Student: The target is a CheW-like domain-containing protein from Halomonas: MAIGAPNHSLDAASHVALVLFSAGHTLAAIEARHIAGLAKSAHLPRCANAECLLLNAPLLSVAPTHWLTLQDAKGAWQLGVTGDVVLAHTPITELFPLPSLVASRHVSPALRGLTLANQTVRLLFDGAALNPALALQP
The starting antibody Fv, with each chain numbered sequentially, is: VH: QVKLVESGGGVVQPGRSLRLSCEASGFTVSDDYMHWVRQAPGKGLEWVAVIRQGGGETYYADSVKGRFTISRDNSKNTVFMQMDSLRAEDTAVYYCHRTYIEGLPGYLYWGQGTLVTVSS VL: DIQMTQSPSTLSASVGDRVTITCRASQSIRDNVAWYQQKAGKAPKLLIYKALLRLSGVPSRFSGSGSETDFTLTISSLQPDDVATYYCQQIYTPPLTFGQGTKVEIK

The predicted pose of the binder on its target:
Amino acid sequence: MAIGAPNHSLDAASHVALVLFSAGHTLAAIEARHIAGLAKSAHLPRCANAECLLLNAPLLSVAPTHWLTLQDAKGAWQLGVTGDVVLAHTPITELFPLPSLVASRHVSPALRGLTLANQTVRLLFDGAALNPALALQP
Amino acid sequence: QVKLVESGGGVVQPGRSLRLSCEASGFTVSDDYMHWVRQAPGKGLEWVAVIRQGGGETYYADSVKGRFTISRDNSKNTVFMQMDSLRAEDTAVYYCHRTYIEGLPGYLYWGQGTLVTVSS
Amino acid sequence: DIQMTQSPSTLSASVGDRVTITCRASQSIRDNVAWYQQKAGKAPKLLIYKALLRLSGVPSRFSGSGSETDFTLTISSLQPDDVATYYCQQIYTPPLTFGQGTKVEIK
Repeated sequence: MAIGAPNHSLDAASHVALVLFSAGHTLAAIEARHIAGLAKSAHLPRCANAECLLLNAPLLSVAPTHWLTLQDAKGAWQLGVTGDVVLAHTPITELFPLPSLVASRHVSPALRGLTLANQTVRLLFDGAALNPALALQP
Repeated sequence: QVKLVESGGGVVQPGRSLRLSCEASGFTVSDDYMHWVRQAPGKGLEWVAVIRQGGGETYYADSVKGRFTISRDNSKNTVFMQMDSLRAEDTAVYYCHRTYIEGLPGYLYWGQGTLVTVSS
Repeated sequence: DIQMTQSPSTLSASVGDRVTITCRASQSIRDNVAWYQQKAGKAPKLLIYKALLRLSGVPSRFSGSGSETDFTLTISSLQPDDVATYYCQQIYTPPLTFGQGTKVEIK
């Protein structure tokens, strides 16, 4: 409900707009309503790398190629991401809640579910629940 | 399935009026923008008008100001364009399309278009 | 009003060629440009949103670049399916003007 019910209508709840990307080599997504922009470089003082923030990685395996702009109570911040960054309108039938075995301490508590499309599984994170200050650093 | 269907096109004489409709299905009303874009035969795309669903703000291209009126019926999930004082240069295929307001707006939905021909 | 000047008007290239199409805004629009593909007799299809963001389902050979006033759509390796007319549009402030279009053909 919360992921699939932003300001979109009940008919729009049949699809959700997601920004697809990678955290290192791991496929991930965030609902587009939480993303204010995309840039090729970090230009805000508050930023974090997706591999560190989303996956609790101590070191980056892949350098970020794009930076997503998000908002929280302290203002705008940027998330460094990798891979092919695209905007998708995803059917809600491709969204799944977390299996109990996946709810592990090795992934951000912002993890809300999975997407499954064309044999591809992605981790779906709640962009509003992310806190860049919690990113682990080497 | 999200779908936008335009209707109301036809052949009319200069000075007459037409009303175009754009009916959306597969989604319901939210705070977004609905646009009209036209394309004269063999020519490029021309943005015509927009209406914001939530606030009702409207904007028009200079070429149609004062002659065209965009409106919305939220109970029917339909956008209209009343076209008065039609001229030969208004001859075009008229497309509607929808954009979102929140976050990264998506310009994903276009109708198939409806042809308006203004000739004597 | 913001003018969008698109070039070239027509482009002929061979399969496999790298193709670039440019669009210049008459004033800064930051990243507020969209790129469309239109095949004959069809509605336009959005390719790139806000200068850089490619839509899912659009082949990865399409990419966008630029900011402020100068924008580029690139097809890294032209395919027969890419024969179409391409438009840029400023999405910064109404009127949301389009470029004049670029017709892409195969030699």

Tutor: Every structure and binding outcome here comes from computation, not experiment.

Student: The first mutant is H:Ser30Ala + H:Leu108Phe, with H: marking the heavy chain and L: the light. H:Ser30 has no steady contact, and H:Leu108 grazes target His89. Should I worry about binding?

Tutor: No, predicted binding is about the same. Neither new residue steadily touches the target, so both positions seem peripheral. We keep the starting design.

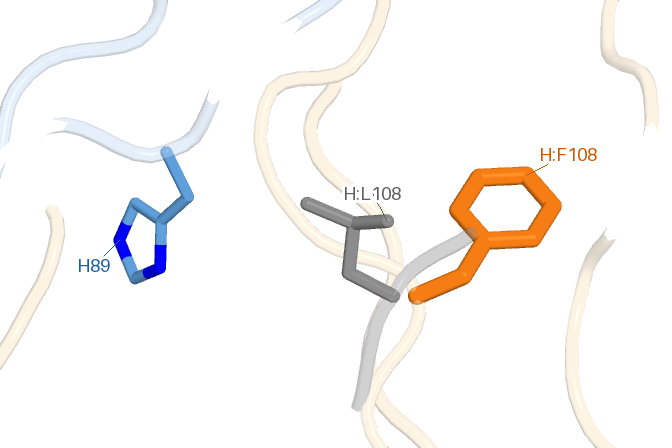
H:Leu108Phe near target His89, with the old side chain gray, the new one orange and target residues blue. Here and below, any dashes link polar atoms that lie close in one sampled model; only those that persist from model to model count as bonds in the text.

Student: What is the impact of H:Tyr100Val + L:Arg54Lys? H:Tyr100 makes no steady contact. L:Arg54, in CDR-L2, forms a salt bridge with target Asp84, packs against Val86 and hydrogen-bonds to Leu87, backbone to backbone.

Tutor: Predicted binding strength decreases, so we drop both. H:Val100 is also out of contact, and L:Lys54 keeps only the backbone bond. Lysine retains the charge but probably lacks the reach and broad guanidinium group that served here.

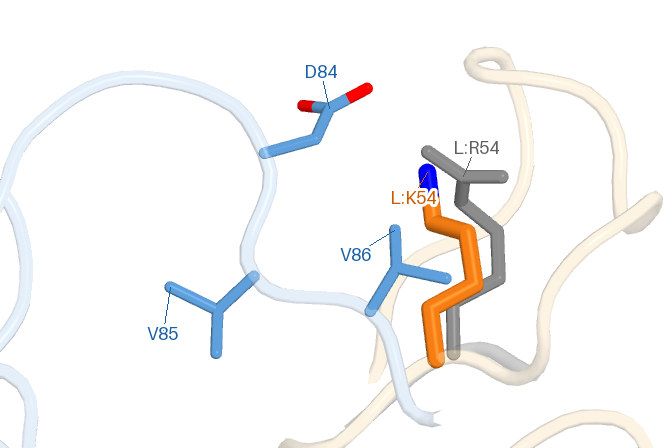
L:Arg54Lys with target Asp84, Val85 and Val86.

Student: Would I regret ordering H:Gly55Ser + H:Pro105Gly, in CDR-H2 and CDR-H3? Neither old residue steadily touches the target.

Tutor: No, predicted binding improves, making this the best design so far. H:Ser55 makes no steady contact, but H:Gly105 brushes target Ala17, Ala32, Leu87 and His89, and H:Leu104 gains packing against Val19. Removing proline's ring may let the loop settle closer, though neither swap is tested alone.

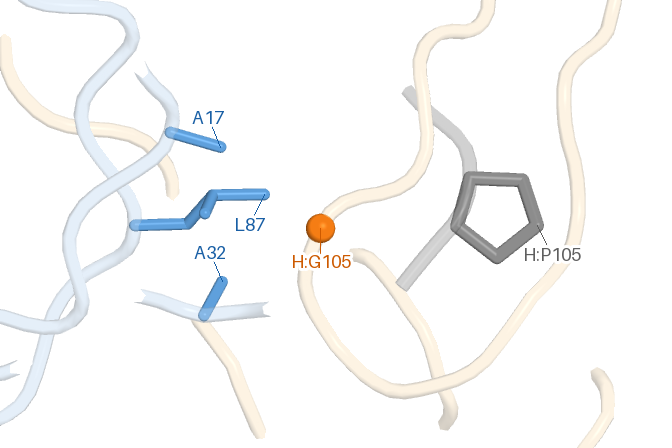
H:Pro105Gly with target Ala17, Ala32 and Leu87, the old binder laid onto the new pose.

Student: Does binding survive L:Leu53Arg + L:Ser56Ile? L:Leu53 rests against target Leu38, Val85, Val86 and Leu87. L:Ser56 packs against Ala88 and shares a backbone hydrogen bond with Leu87.

Tutor: No, it is predicted to weaken sharply, with no reliable model of the complex. Arginine would put a charge on a hydrophobic patch, and isoleucine may crowd the backbone pairing. Both are discarded.

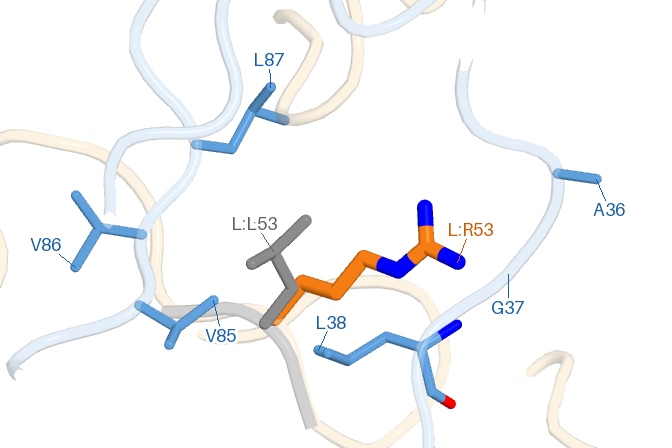
L:Leu53Arg laid onto the earlier pose, with target Leu38, Val85, Val86 and Leu87 among the residues drawn.

Student: Does H:Gly26Ser + L:Arg54Phe hold on more tightly? H:Gly26, in CDR-H1, skims target Asp11 and Ala12, while L:Arg54 bridges to Asp84.

Tutor: Seemingly not. Its predicted grip is far looser and its placement uncertain, so we drop it. Phenylalanine cannot form that salt bridge, a likely cost, though the serine may contribute.

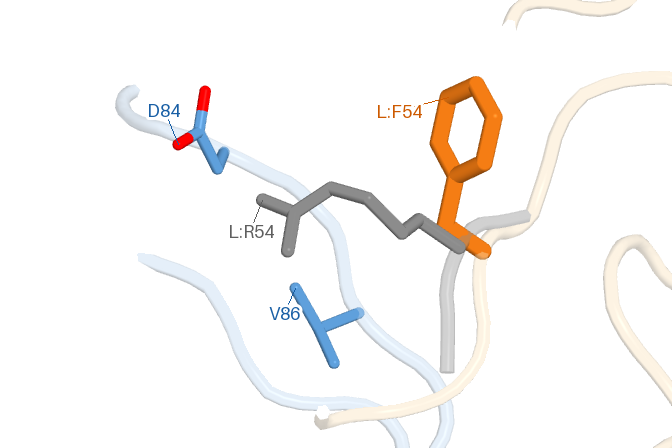
L:Arg54Phe with target Asp84 and Val86.

Student: Might H:Gly103Val + H:Tyr109Arg wreck binding? In the best design so far, these CDR-H3 residues only lightly touch target Ile35 and His89, respectively.

Tutor: Yes, binding is predicted to worsen greatly, and no dependable pose emerges. Such light contacts don't explain that. Perhaps the loop needs glycine's small size or backbone freedom. Neither swap stays.

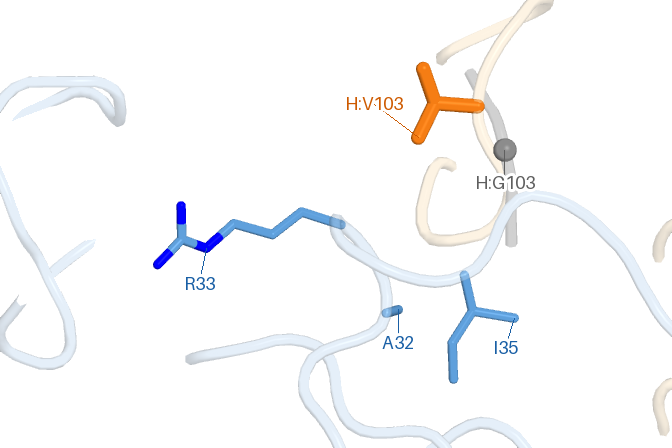
H:Gly103Val with target Ala32, Arg33 and Ile35.

Student: What does H:Gly106Phe + L:Thr93Ser do? The backbone of H:Gly106 hydrogen-bonds to target His89. L:Thr93, in CDR-L3, has no steady contact.

Tutor: Computed binding strength increases, and this becomes the best design so far. H:Phe106 keeps that bond, and L:Ser93 stays out of contact. The pose shifts: H:Arg98 gains a salt bridge with target Asp11, H:Glu102 packs against Arg33, and H:Leu104 adds a backbone bond with Ala32. The benefit seems indirect, through a reseated CDR-H3, and can't be assigned to either swap.

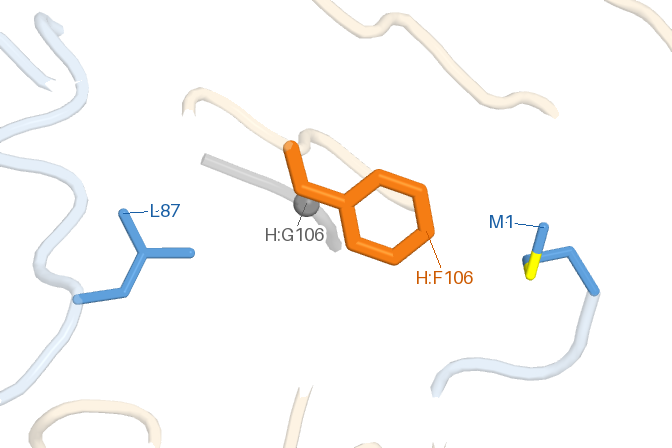
H:Gly106Phe with target Met1 and Leu87.

Student: Is H:Tyr107Ser + L:Pro94Tyr an order I'd regret? H:Tyr107 lies against target Ala17 and His89 and hydrogen-bonds to the Ala17 backbone. L:Pro94 has no steady contact.

Tutor: Probably. Predicted binding gets much worse, without a trustworthy pose, so we leave it. Serine keeps a hydroxyl but likely cannot reach as far or replace the ring's packing. Losing the proline could also disturb CDR-L3.

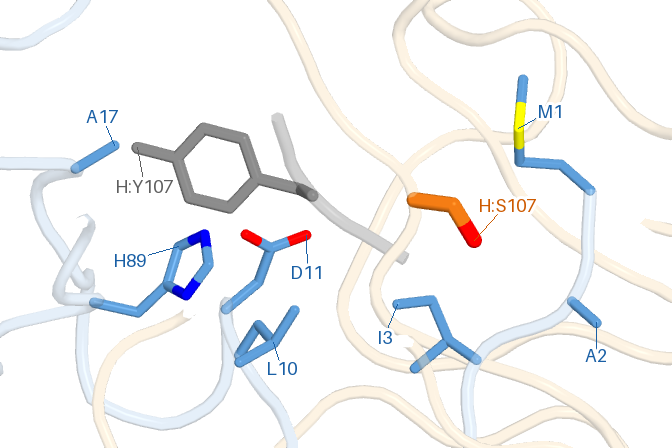
H:Tyr107Ser laid onto the earlier pose, with target residues including Asp11, Ala17 and His89.

Student: Does binding come through H:Leu104Thr + H:Tyr107Thr intact? Besides the tyrosine's contacts, this involves H:Leu104, which nestles against target Val19, Ile35, Ala36 and Gly37 and makes backbone bonds with Ala32 and Ile35.

Tutor: No, it is expected to weaken severely, and the complex can't be modelled reliably. Two small polar side chains probably leave both packing sites underfilled. We discard the pair.

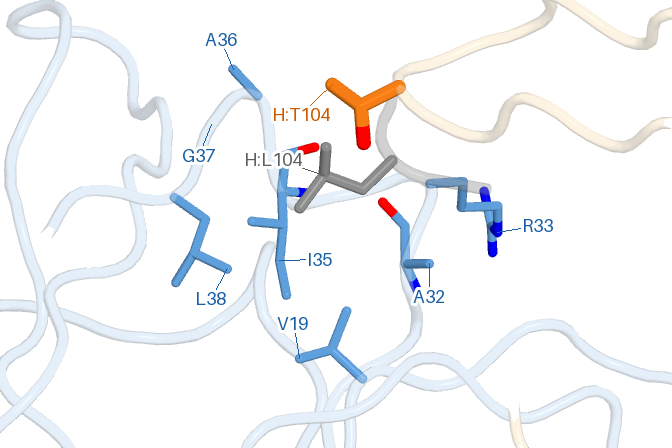
H:Leu104Thr laid onto the earlier pose, with target residues including Val19, Ile35, Ala36 and Gly37.

Student: Does H:Gly103Arg + L:Arg54Gly grip more tightly? H:Gly103 now grazes target Ala32, Arg33 and Ile35, and L:Arg54 still engages Asp84, Val86 and Leu87.

Tutor: Seemingly not. The predicted grip loosens greatly, leaving no convincing pose, so neither is kept. Glycine cannot supply the salt bridge or side-chain packing, while the new arginine would bring bulk and like charge near target Arg33. Either could be responsible.

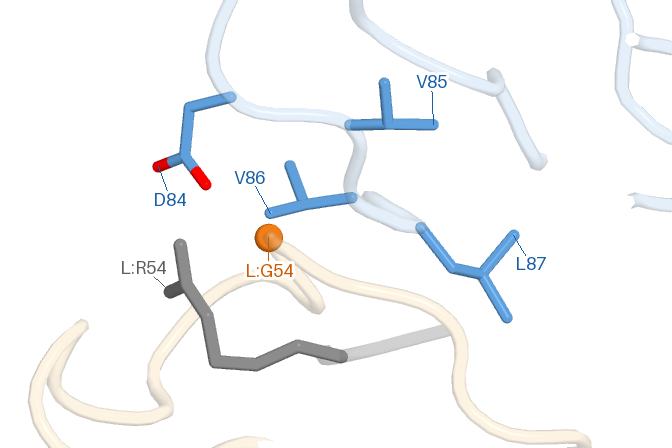
L:Arg54Gly laid onto the earlier pose, with target Asp84, Val85, Val86 and Leu87.

Student: Should H:Glu102Gly + H:Tyr107Ser worry me? H:Glu102 leans on target Arg33, and H:Tyr107 on Ala17 and His89.

Tutor: Yes, predicted binding is far worse, with no reliable placement, and we drop it. Serine at H:107 has now fared badly with two different partners, which points toward the lost ring, although removing an acid beside target Arg33 may hurt too.

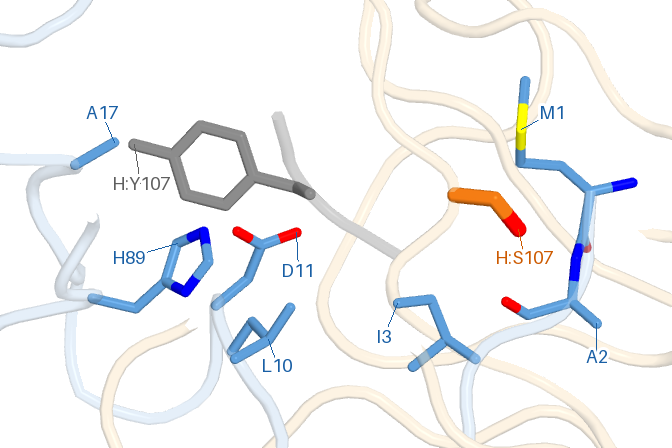
H:Tyr107Ser laid onto the earlier pose, with target residues including Leu10, Ala17 and His89.

Student: How does H:Tyr107Gly + L:Leu52Glu affect binding? The tyrosine covers target Ala17 and His89, and L:Leu52 sits against Leu38, Ala39 and Lys40.

Tutor: Predicted strength falls steeply and the pose is unresolved, so both go. Glutamate might seem to suit target Lys40, but would also put charge against Leu38 and Ala39. The missing tyrosine could account for the loss by itself.

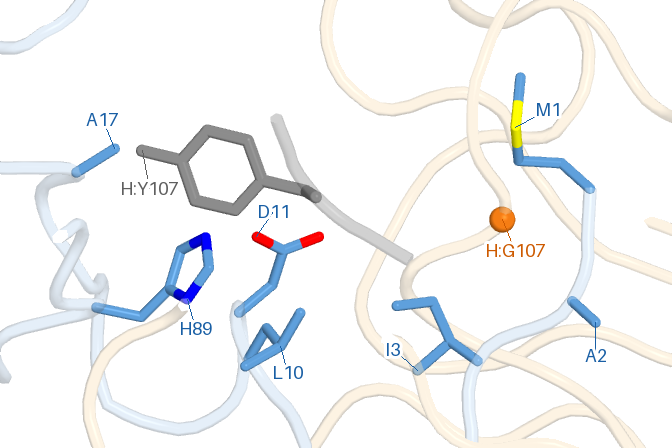
H:Tyr107Gly laid onto the earlier pose, with target residues including Asp11, Ala17 and His89.

Student: Would I regret H:Arg98Ile + L:Leu52Phe? H:Arg98, at the base of CDR-H3, pairs with target Asp11, and L:Leu52 touches Leu38, Ala39 and Lys40.

Tutor: Probably, as modelled binding gets much worse. The pose is different: H:Ile98 has no steady contact, and L:Phe52 lies against target Ala36, Gly37 and Leu38. The lost salt bridge, the larger ring or both may displace the binder. We keep neither.

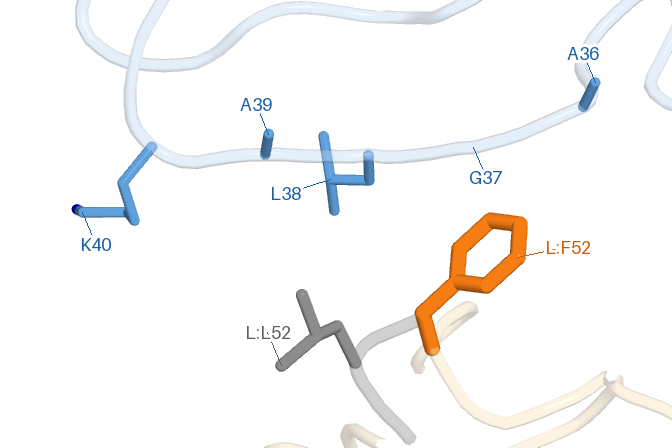
L:Leu52Phe with target Ala36, Gly37, Leu38, Ala39 and Lys40.

Student: Does binding survive H:His35Phe + L:Leu53Phe? H:His35, in CDR-H1, has no steady contact. L:Leu53 fits against target Leu38 and Val85 through Leu87.

Tutor: No, it is predicted to weaken greatly, so we drop both. H:Phe35 stays out of contact, while L:Phe53 touches target Gly37, Leu38 and Leu87 but neither valine. As the pose shifts, H:Tyr100 gains packing with target His8, and H:Phe106 with Leu87 and His89. However, H:Glu102 leaves Arg33, and H:Leu104 loses Val19 and its Ala32 bond. The patch may prefer leucine's shape, though H:Phe35 could also alter the loops.

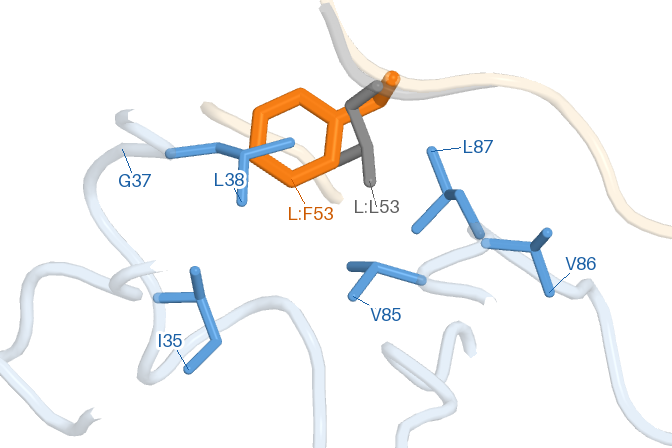
L:Leu53Phe with target residues including Gly37, Leu38, Val85, Val86 and Leu87.

Student: Does H:Phe106Leu + H:Tyr107Trp hold on more tightly? H:Phe106 bonds to target His89 through its backbone. H:Tyr107 bonds to the Ala17 backbone and packs against Ala17 and His89.

Tutor: Seemingly yes. Predicted binding improves, and we keep both. H:Leu106 retains the backbone bond. H:Trp107 gives up the hydrogen bond but spreads across target Asp11, Ala12, His15, Val16, Ala17 and His89. The pose shifts, with H:Gly26 gaining a backbone bond to target Leu10 and H:Phe27 packing against Ser9. The broader ring plausibly drives the gain, though the leucine may help.

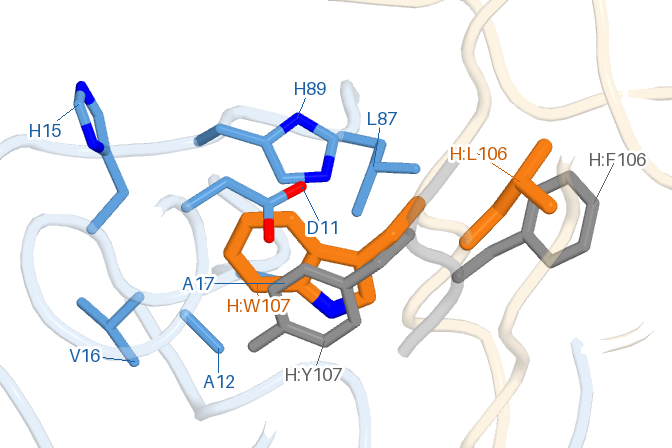
H:Phe106Leu + H:Tyr107Trp with target Asp11, Ala12, His15, Val16, Ala17, Leu87 and His89.

Student: Which design is best overall?

Tutor: That last mutant, with a confidently modelled interface and far better predicted binding than the start. It carries H:Gly55Ser + H:Pro105Gly + H:Gly106Leu + H:Tyr107Trp + L:Thr93Ser: VH: QVKLVESGGGVVQPGRSLRLSCEASGFTVSDDYMHWVRQAPGKGLEWVAVIRQGSGETYYADSVKGRFTISRDNSKNTVFMQMDSLRAEDTAVYYCHRTYIEGLGLWLYWGQGTLVTVSS VL: DIQMTQSPSTLSASVGDRVTITCRASQSIRDNVAWYQQKAGKAPKLLIYKALLRLSGVPSRFSGSGSETDFTLTISSLQPDDVATYYCQQIYSPPLTFGQGTKVEIK

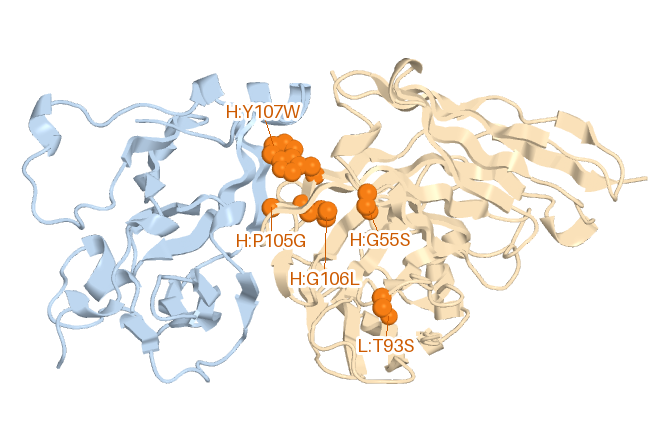
The final complex, with the target pale blue, the binder pale orange and side chains differing from the start as orange spheres.

Student: What does this target want from a binder?

Tutor: In CDR-H3, the predictions favor a large aromatic at H:107 against target Ala17 and His89, leucine at H:104 against Val19 and Ile35, and arginine at H:98 for Asp11. They also favor glycines at H:103 and H:105 and an acid at H:102 beside target Arg33. H:106 offers a backbone bond that survives different side chains, while CDR-H1 meets target His8 through Leu10.

In CDR-L2, they favor leucines at L:52 and L:53 around target Leu38, arginine at L:54 for Asp84, and serine at L:56, with L:54 and L:56 bonding to the Leu87 backbone.

They disfavor shrinking H:104 or H:107, enlarging H:103, replacing either arginine, and putting charges or rings at L:52 or L:53. Since every swap comes paired with another, each preference remains an inference.